# Exploring a nanobody against a CENP-V/GFA domain-containing protein

The target was a CENP-V/GFA domain-containing protein: MRESHQGSCLCGAVRFRTSGALRGVVYCHCSQCRKQSGHFYAATNVADTDIVIEGTESITWYEASGFARRGFCKTCGSLLFWKAMDQDHISVMAGSFDKPTALEGECHIFVGDKGDYYSIDDGLPQFEKSTPAIPVAE

The starting nanobody, numbered sequentially along its chain, was: QVQLVESGGGLVQAGGSLRLSCAASGSTLSIYNIGWYRQAPGKQRDFLAVILTDGRTKYADSVKGRFTISRDNAKNTAYLQMNSLKVEDTAVYYCAAPDTKTFLTKYWGQGTQVTVSS

Computed backbone of the complex, before any changes:
Amino acid sequence: MRESHQGSCLCGAVRFRTSGALRGVVYCHCSQCRKQSGHFYAATNVADTDIVIEGTESITWYEASGFARRGFCKTCGSLLFWKAMDQDHISVMAGSFDKPTALEGECHIFVGDKGDYYSIDDGLPQFEKSTPAIPVAE
Amino acid sequence: QVQLVESGGGLVQAGGSLRLSCAASGSTLSIYNIGWYRQAPGKQRDFLAVILTDGRTKYADSVKGRFTISRDNAKNTAYLQMNSLKVEDTAVYYCAAPDTKTFLTKYWGQGTQVTVSS
Repeated sequence: MRESHQGSCLCGAVRFRTSGALRGVVYCHCSQCRKQSGHFYAATNVADTDIVIEGTESITWYEASGFARRGFCKTCGSLLFWKAMDQDHISVMAGSFDKPTALEGECHIFVGDKGDYYSIDDGLPQFEKSTPAIPVAE
Repeated sequence: QVQLVESGGGLVQAGGSLRLSCAASGSTLSIYNIGWYRQAPGKQRDFLAVILTDGRTKYADSVKGRFTISRDNAKNTAYLQMNSLKVEDTAVYYCAAPDTKTFLTKYWGQGTQVTVSS
């Protein structure tokens, strides 16, 4: 198995392991991501077949809009997952992985909805909405 | 666990219509989102449409306006109405229901063949 990674929520009740390729980290500045995470969120994604999640009974899935569900630990509140019902991959919050991750930032999406209290200075591409090449809704 | 069986496939001329059915057993369909997918020989399985438990729908751009997904929870069945069929719609069609705990695992039917002739 190559490129295996693992992580968890803060309290450890939800744990996961990934076994496939991880996309670069996408930073989503939409209002839903900001309200749920307390800032813009940072997520990679992985094929649905390349992740195993333990402690699934401790996940609450919240539907904020449309065809996506936002998964967080019901005990500690850690935001962990974003899953669109029309896709074969799942987004995993980059901060939930145990180091080392080898993850790198890829781009910023929904920057038209960015919070007014911060700047983006990292030189990565910025998109007003989602990028078609990596369908991360919101 | 839900078990799904597709039916309604067959041979149809281009421009024609077919209605596919996805009959569920072993569980009530009402608790599952239902998706339709297809796979042509040598190609990856493609998403076509999804209908949520509350009836909201989403379609792939390639079929929007031509295909309609629906569900009838009283009959424990989902449907895909396919209109204005094209030769490139030829594929094995599958319905699937994501598990309700993580949505990572899908319960798949065995598929039904649709062949569109010119």

Every structure and outcome here was predicted by computer, and none was measured at the bench.

## 1. L52V and K106R

We begin with L52V and K106R, which loosened the binder's predicted grip. In CDR2, V52 still touched the target's F67 and M85. In CDR3, R106 traded lysine's salt bridge to the target's D48 for one to D88 and a hydrogen bond to Q87. It also approached the target's positive K83, a possible source of repulsion.

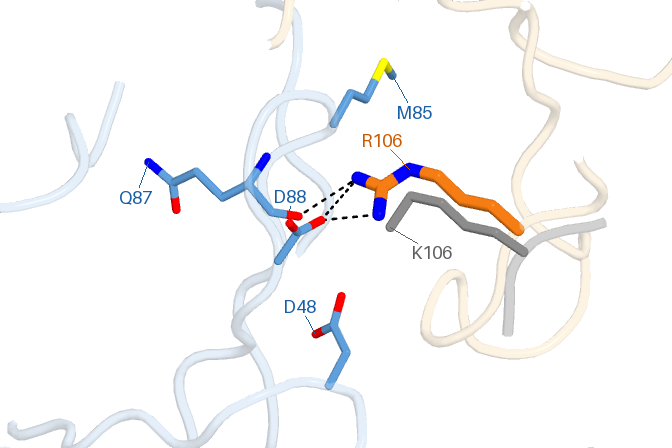
K106R near the target's D48, Q87 and D88, with the old side chain gray, the new one orange and target residues blue. Only one of the repeated predictions is pictured each time, with dashes for its possible hydrogen bonds; the text counts only contacts that most of the models share.

## 2. K58Y and F103G

According to the model, K58Y with F103G greatly decreased binding. The binder's K58 had rested on the target's F67 and formed a salt bridge with D86, while its F103 had packed against W61, R69, K83 and M85. This candidate gave up both the charge and the phenyl ring, and could not be placed reliably.

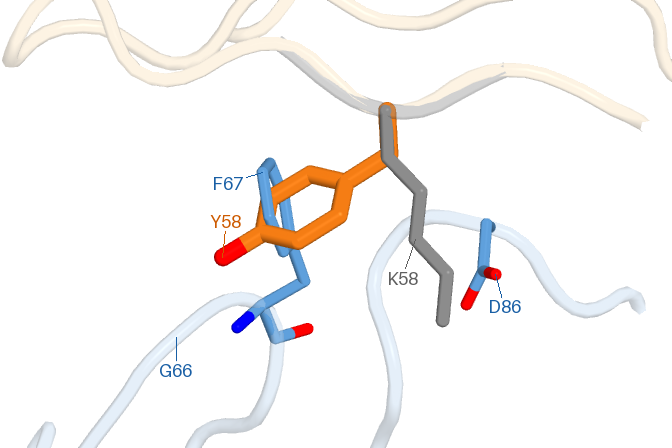
K58Y, laid onto the earlier pose, beside the target's G66, F67 and D86.

## 3. V50D and L104Y

Carrying V50D and L104Y, the binder was predicted to bind far worse, and its position became uncertain. Its V50 had touched the target's F67, and its L104 had nestled among D48, I51, I53 and I90. A carboxylate against a ring, or a bulky phenol among isoleucines, could each have been costly.

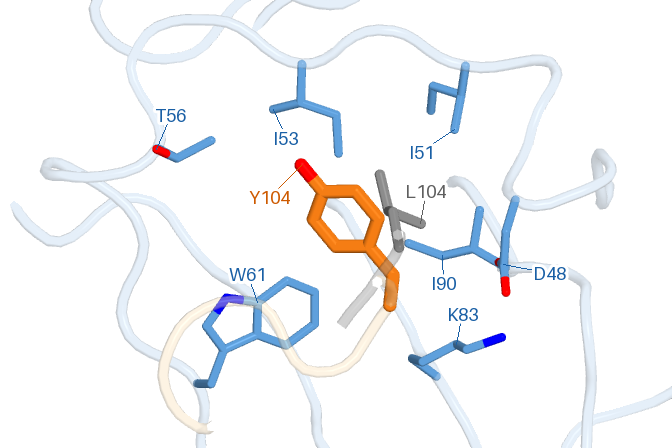
L104Y among the target's D48, I51, I53 and I90.

## 4. K58R and L104Y

In the K58R and L104Y candidate, the computed hold was much weaker, again without a dependable pose. Arginine preserved the charge that had faced the target's D86, so we might suspect the tyrosine, although arginine's broader tip could also have mattered.

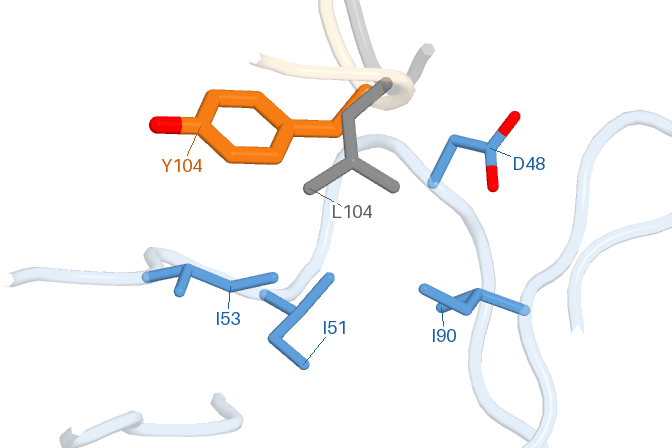
L104Y, overlaid on the earlier pose, near the target's D48, I51, I53 and I90.

## 5. R56P and L104Y

Against the template, still the starting design, R56P with L104Y was predicted to make a poorer binder. Its R56 had formed a salt bridge with the target's E63, hydrogen-bonded to the backbone of G66 and leaned on F67. Proline can make neither polar interaction, but with no trustworthy pose, and tyrosine present again, the cause stayed open.

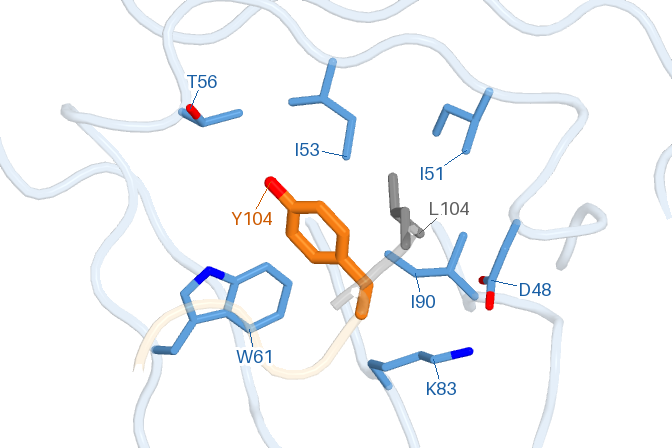
L104Y with the target's I51, I53, W61 and I90.

## 6. T102M and F103D

As far as predicted binding went, T102M with F103D was detrimental, and no clear arrangement emerged. The binder's T102 had touched the target's T56. Next door, aspartate offered charge toward the target's R69 and K83, but presumably could not replace a ring's packing against W61 and M85.

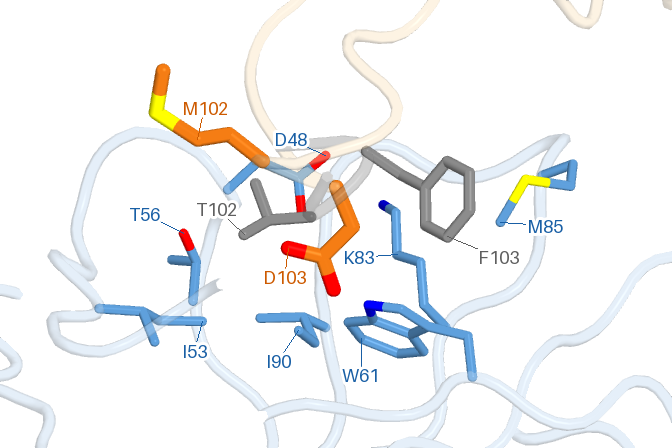
F103D and T102M, laid onto the earlier pose, near the target's T56, W61, K83 and M85.

## 7. K58R and T102N

Next came K58R and T102N, and the modelled grip slackened. These fairly mild substitutions affected the residues facing the target's D86 and T56, yet the pose was too uncertain to explain the loss. Notice that K58R had now fared poorly with two different partners.

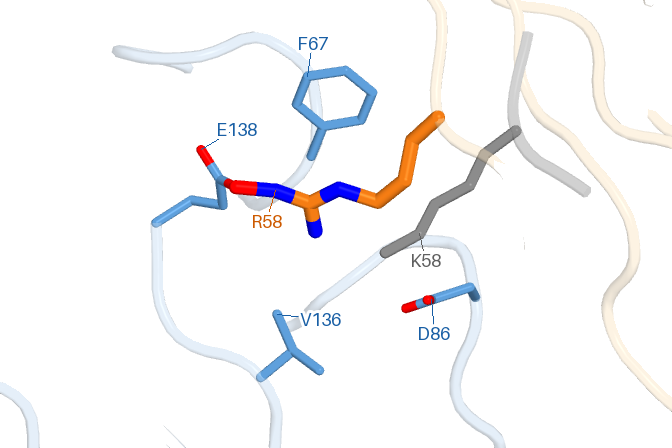
K58R with the target's F67, D86, V136 and E138.

## 8. K58V and L104N

The model indicated that K58V with L104N sharply reduced binding, and it found no convincing pose. Valine cannot form a salt bridge with the target's D86, and asparagine brings a polar amide where leucine had met the target's isoleucines. Either could have been responsible.

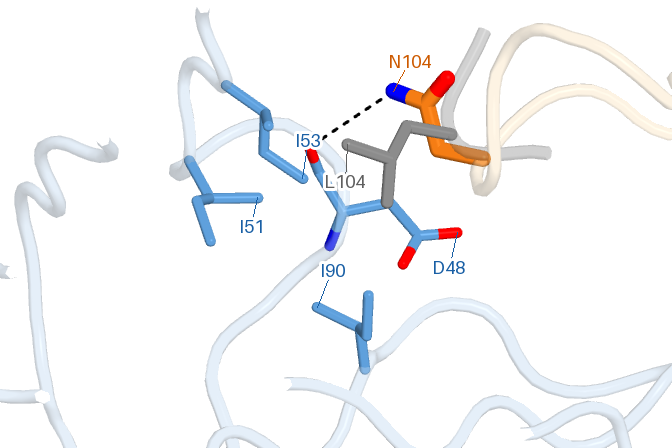
L104N near the target's D48, I51, I53 and I90.

## 9. P98I and K101I

With P98I and K101I in CDR3, the binder was predicted to bind far better. P98 had made no lasting contact, whereas I98 packed against the target's M85. At binder position 101, the backbone hydrogen bond moved from the target's W61 to R69.

Look also beyond the loop. The binder's N33 reached the target's M85, and its framework Y37 hydrogen-bonded to the backbone of Q87 and D88. Its D54 no longer sat close to the like-charged E63, though its R56 let go of G66 and F67. The pair apparently reseated the binder, and this candidate became the template.

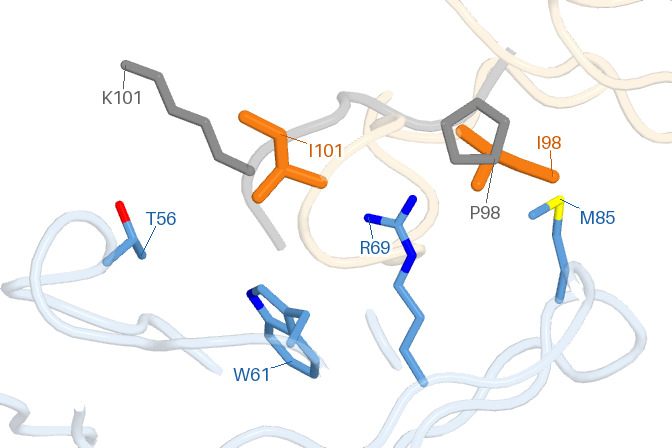
K101I and P98I with the target's T56, W61, R69 and M85.

## 10. L104I and T105S

In the L104I and T105S candidate, the predicted hold was weaker. The binder's S105 retained threonine's hydrogen bonds to the target's D48. Its I104 kept D48 and I90 but lost leucine's contacts with I51 and K83, suggesting that branching nearer the backbone suited this patch less well.

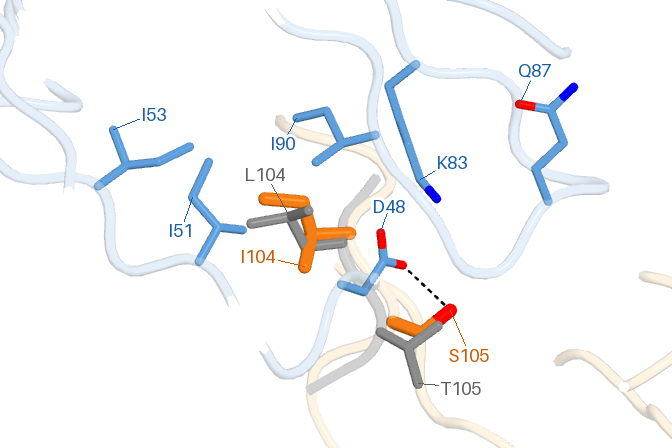
L104I and T105S near the target's D48, I51, K83 and I90.

## 11. I101E and F103L

Compared with the template, I101E with F103L was expected to leave a poorer binder. Leucine kept the target's R69, K83 and M85 but missed F67 and A68, which phenylalanine had reached. The backbone of the binder's E101 bonded to W61 instead of R69, and its I98 slipped off M85.

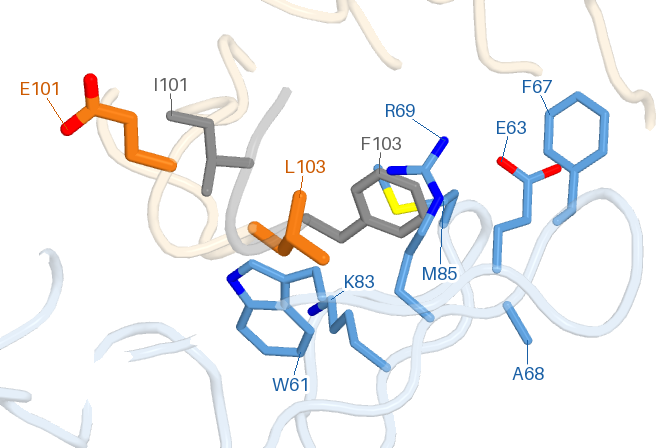
F103L and I101E with the target's W61, F67, A68, R69 and M85.

## 12. R56F and F103M

For modelled binding, R56F with F103M was harmful. The binder's F56 gave up the salt bridge to the target's E63 and found no stable replacement. Methionine, like leucine, missed the target's F67 and A68, hinting that greasiness alone was not enough at binder position 103.

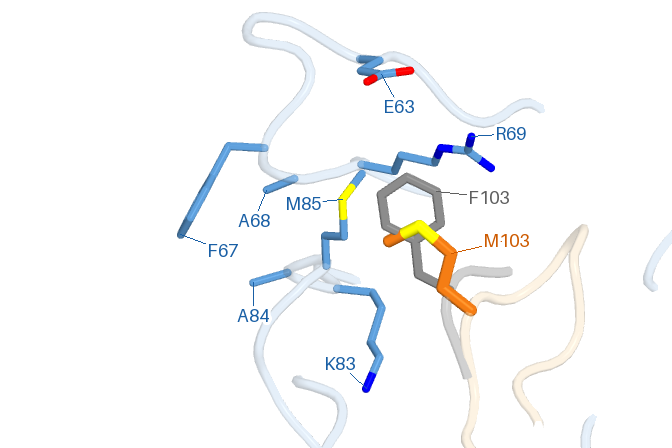
F103M among the target's F67, A68, R69, K83 and M85.

## 13. L52T and T102S

The binder then received L52T and T102S, and its predicted grip tightened. T52 kept the target's M85 but released F67, while S102 touched W61 as threonine had. The gains lay elsewhere: the binder's framework R45 formed a salt bridge with the target's D88, its R56 regained the G66 backbone, and its I101 packed on W61, although its L104 left I51.

Perhaps the smaller side chains let the binder settle, but L52V had brought no gain in its own pairing, so size was hardly the whole story. This candidate became the template.

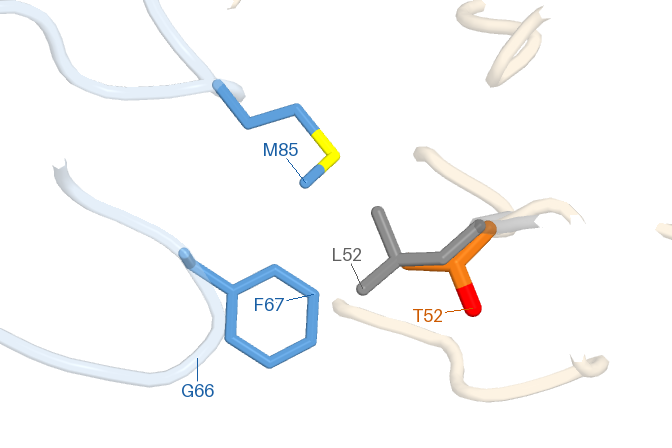
L52T beside the target's G66, F67 and M85.

## 14. N33A and F103I

According to the model, N33A with F103I cut binding substantially. In CDR1, A33 still touched the target's M85. I103 picked up the target's W61 but lost F67, A68, M85 and the backbone hydrogen bond to K83. The binder's Y37 and R45 also released the target's Q87 and D88, so the disturbance apparently spread.

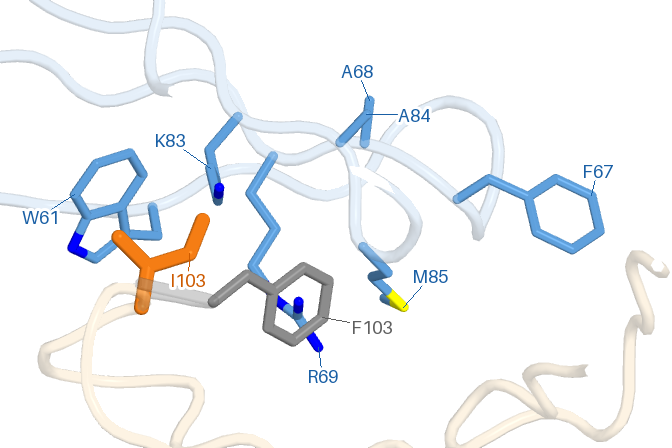
F103I with the target's W61, F67, R69, K83 and M85.

## 15. F103W and L104W

Carrying F103W and L104W, the binder was computed to bind much less well. Both tryptophans reached new target residues: E63 and A84 for W103, and I53, T56 and W61 for W104. Yet the backbone hydrogen bond to the target's K83 vanished, as did the framework contacts with Q87 and D88. The extra bulk may have levered the binder out of position.

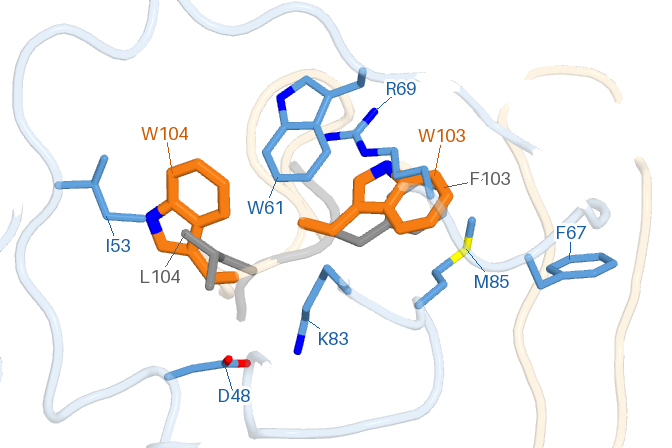
F103W and L104W among the target's I53, W61, F67, K83 and M85.

## 16. R56V and L104M

In the R56V and L104M candidate, the predicted hold was essentially unchanged. The binder's V56 lost the hydrogen bond to the target's G66 and only grazed F67. Its flexible M104 kept D48, K83 and I90 and added I53, while its T105 lost some contact with D48. Gains and losses may have cancelled, and the template stayed.

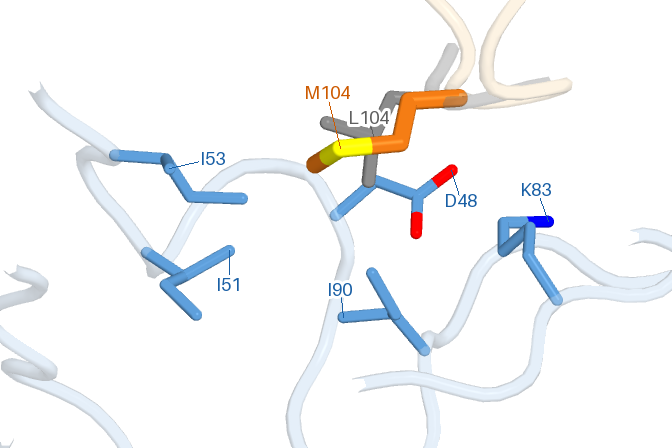
L104M near the target's D48, I53, K83 and I90.

## What the predictions favored

The best design was candidate 13, carrying L52T, P98I, K101I and T102S, with a confidently modelled interface and far better predicted binding than the start: QVQLVESGGGLVQAGGSLRLSCAASGSTLSIYNIGWYRQAPGKQRDFLAVITTDGRTKYADSVKGRFTISRDNAKNTAYLQMNSLKVEDTAVYYCAAIDTISFLTKYWGQGTQVTVSS

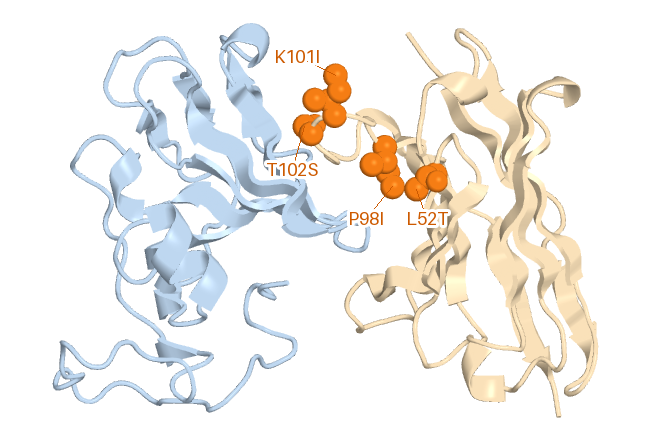
The final complex, with the target pale blue, the binder pale orange and the substituted side chains as orange spheres.

So what did this target want? Remembering that substitutions always came in pairs, the predictions favored a CDR3 with phenylalanine at 103, spanning the target's F67, A68, R69, K83 and M85, and a medium-sized nonpolar residue at 104, leucine or perhaps methionine, against I90. They favored binder isoleucines at 98 and 101, facing the target's M85 and W61, alongside small residues at 52 and 102.

Around that core, the preferred binder kept V50 on the target's F67, K58 paired with D86, T105 hydrogen-bonded to D48, and framework Y37 and R45 engaging Q87 and D88. Its R56 seemed more negotiable.

The predictions argued against replacing the binder's F103 or K58, against aromatic or polar residues at 104, and against added bulk that cost the framework its contacts.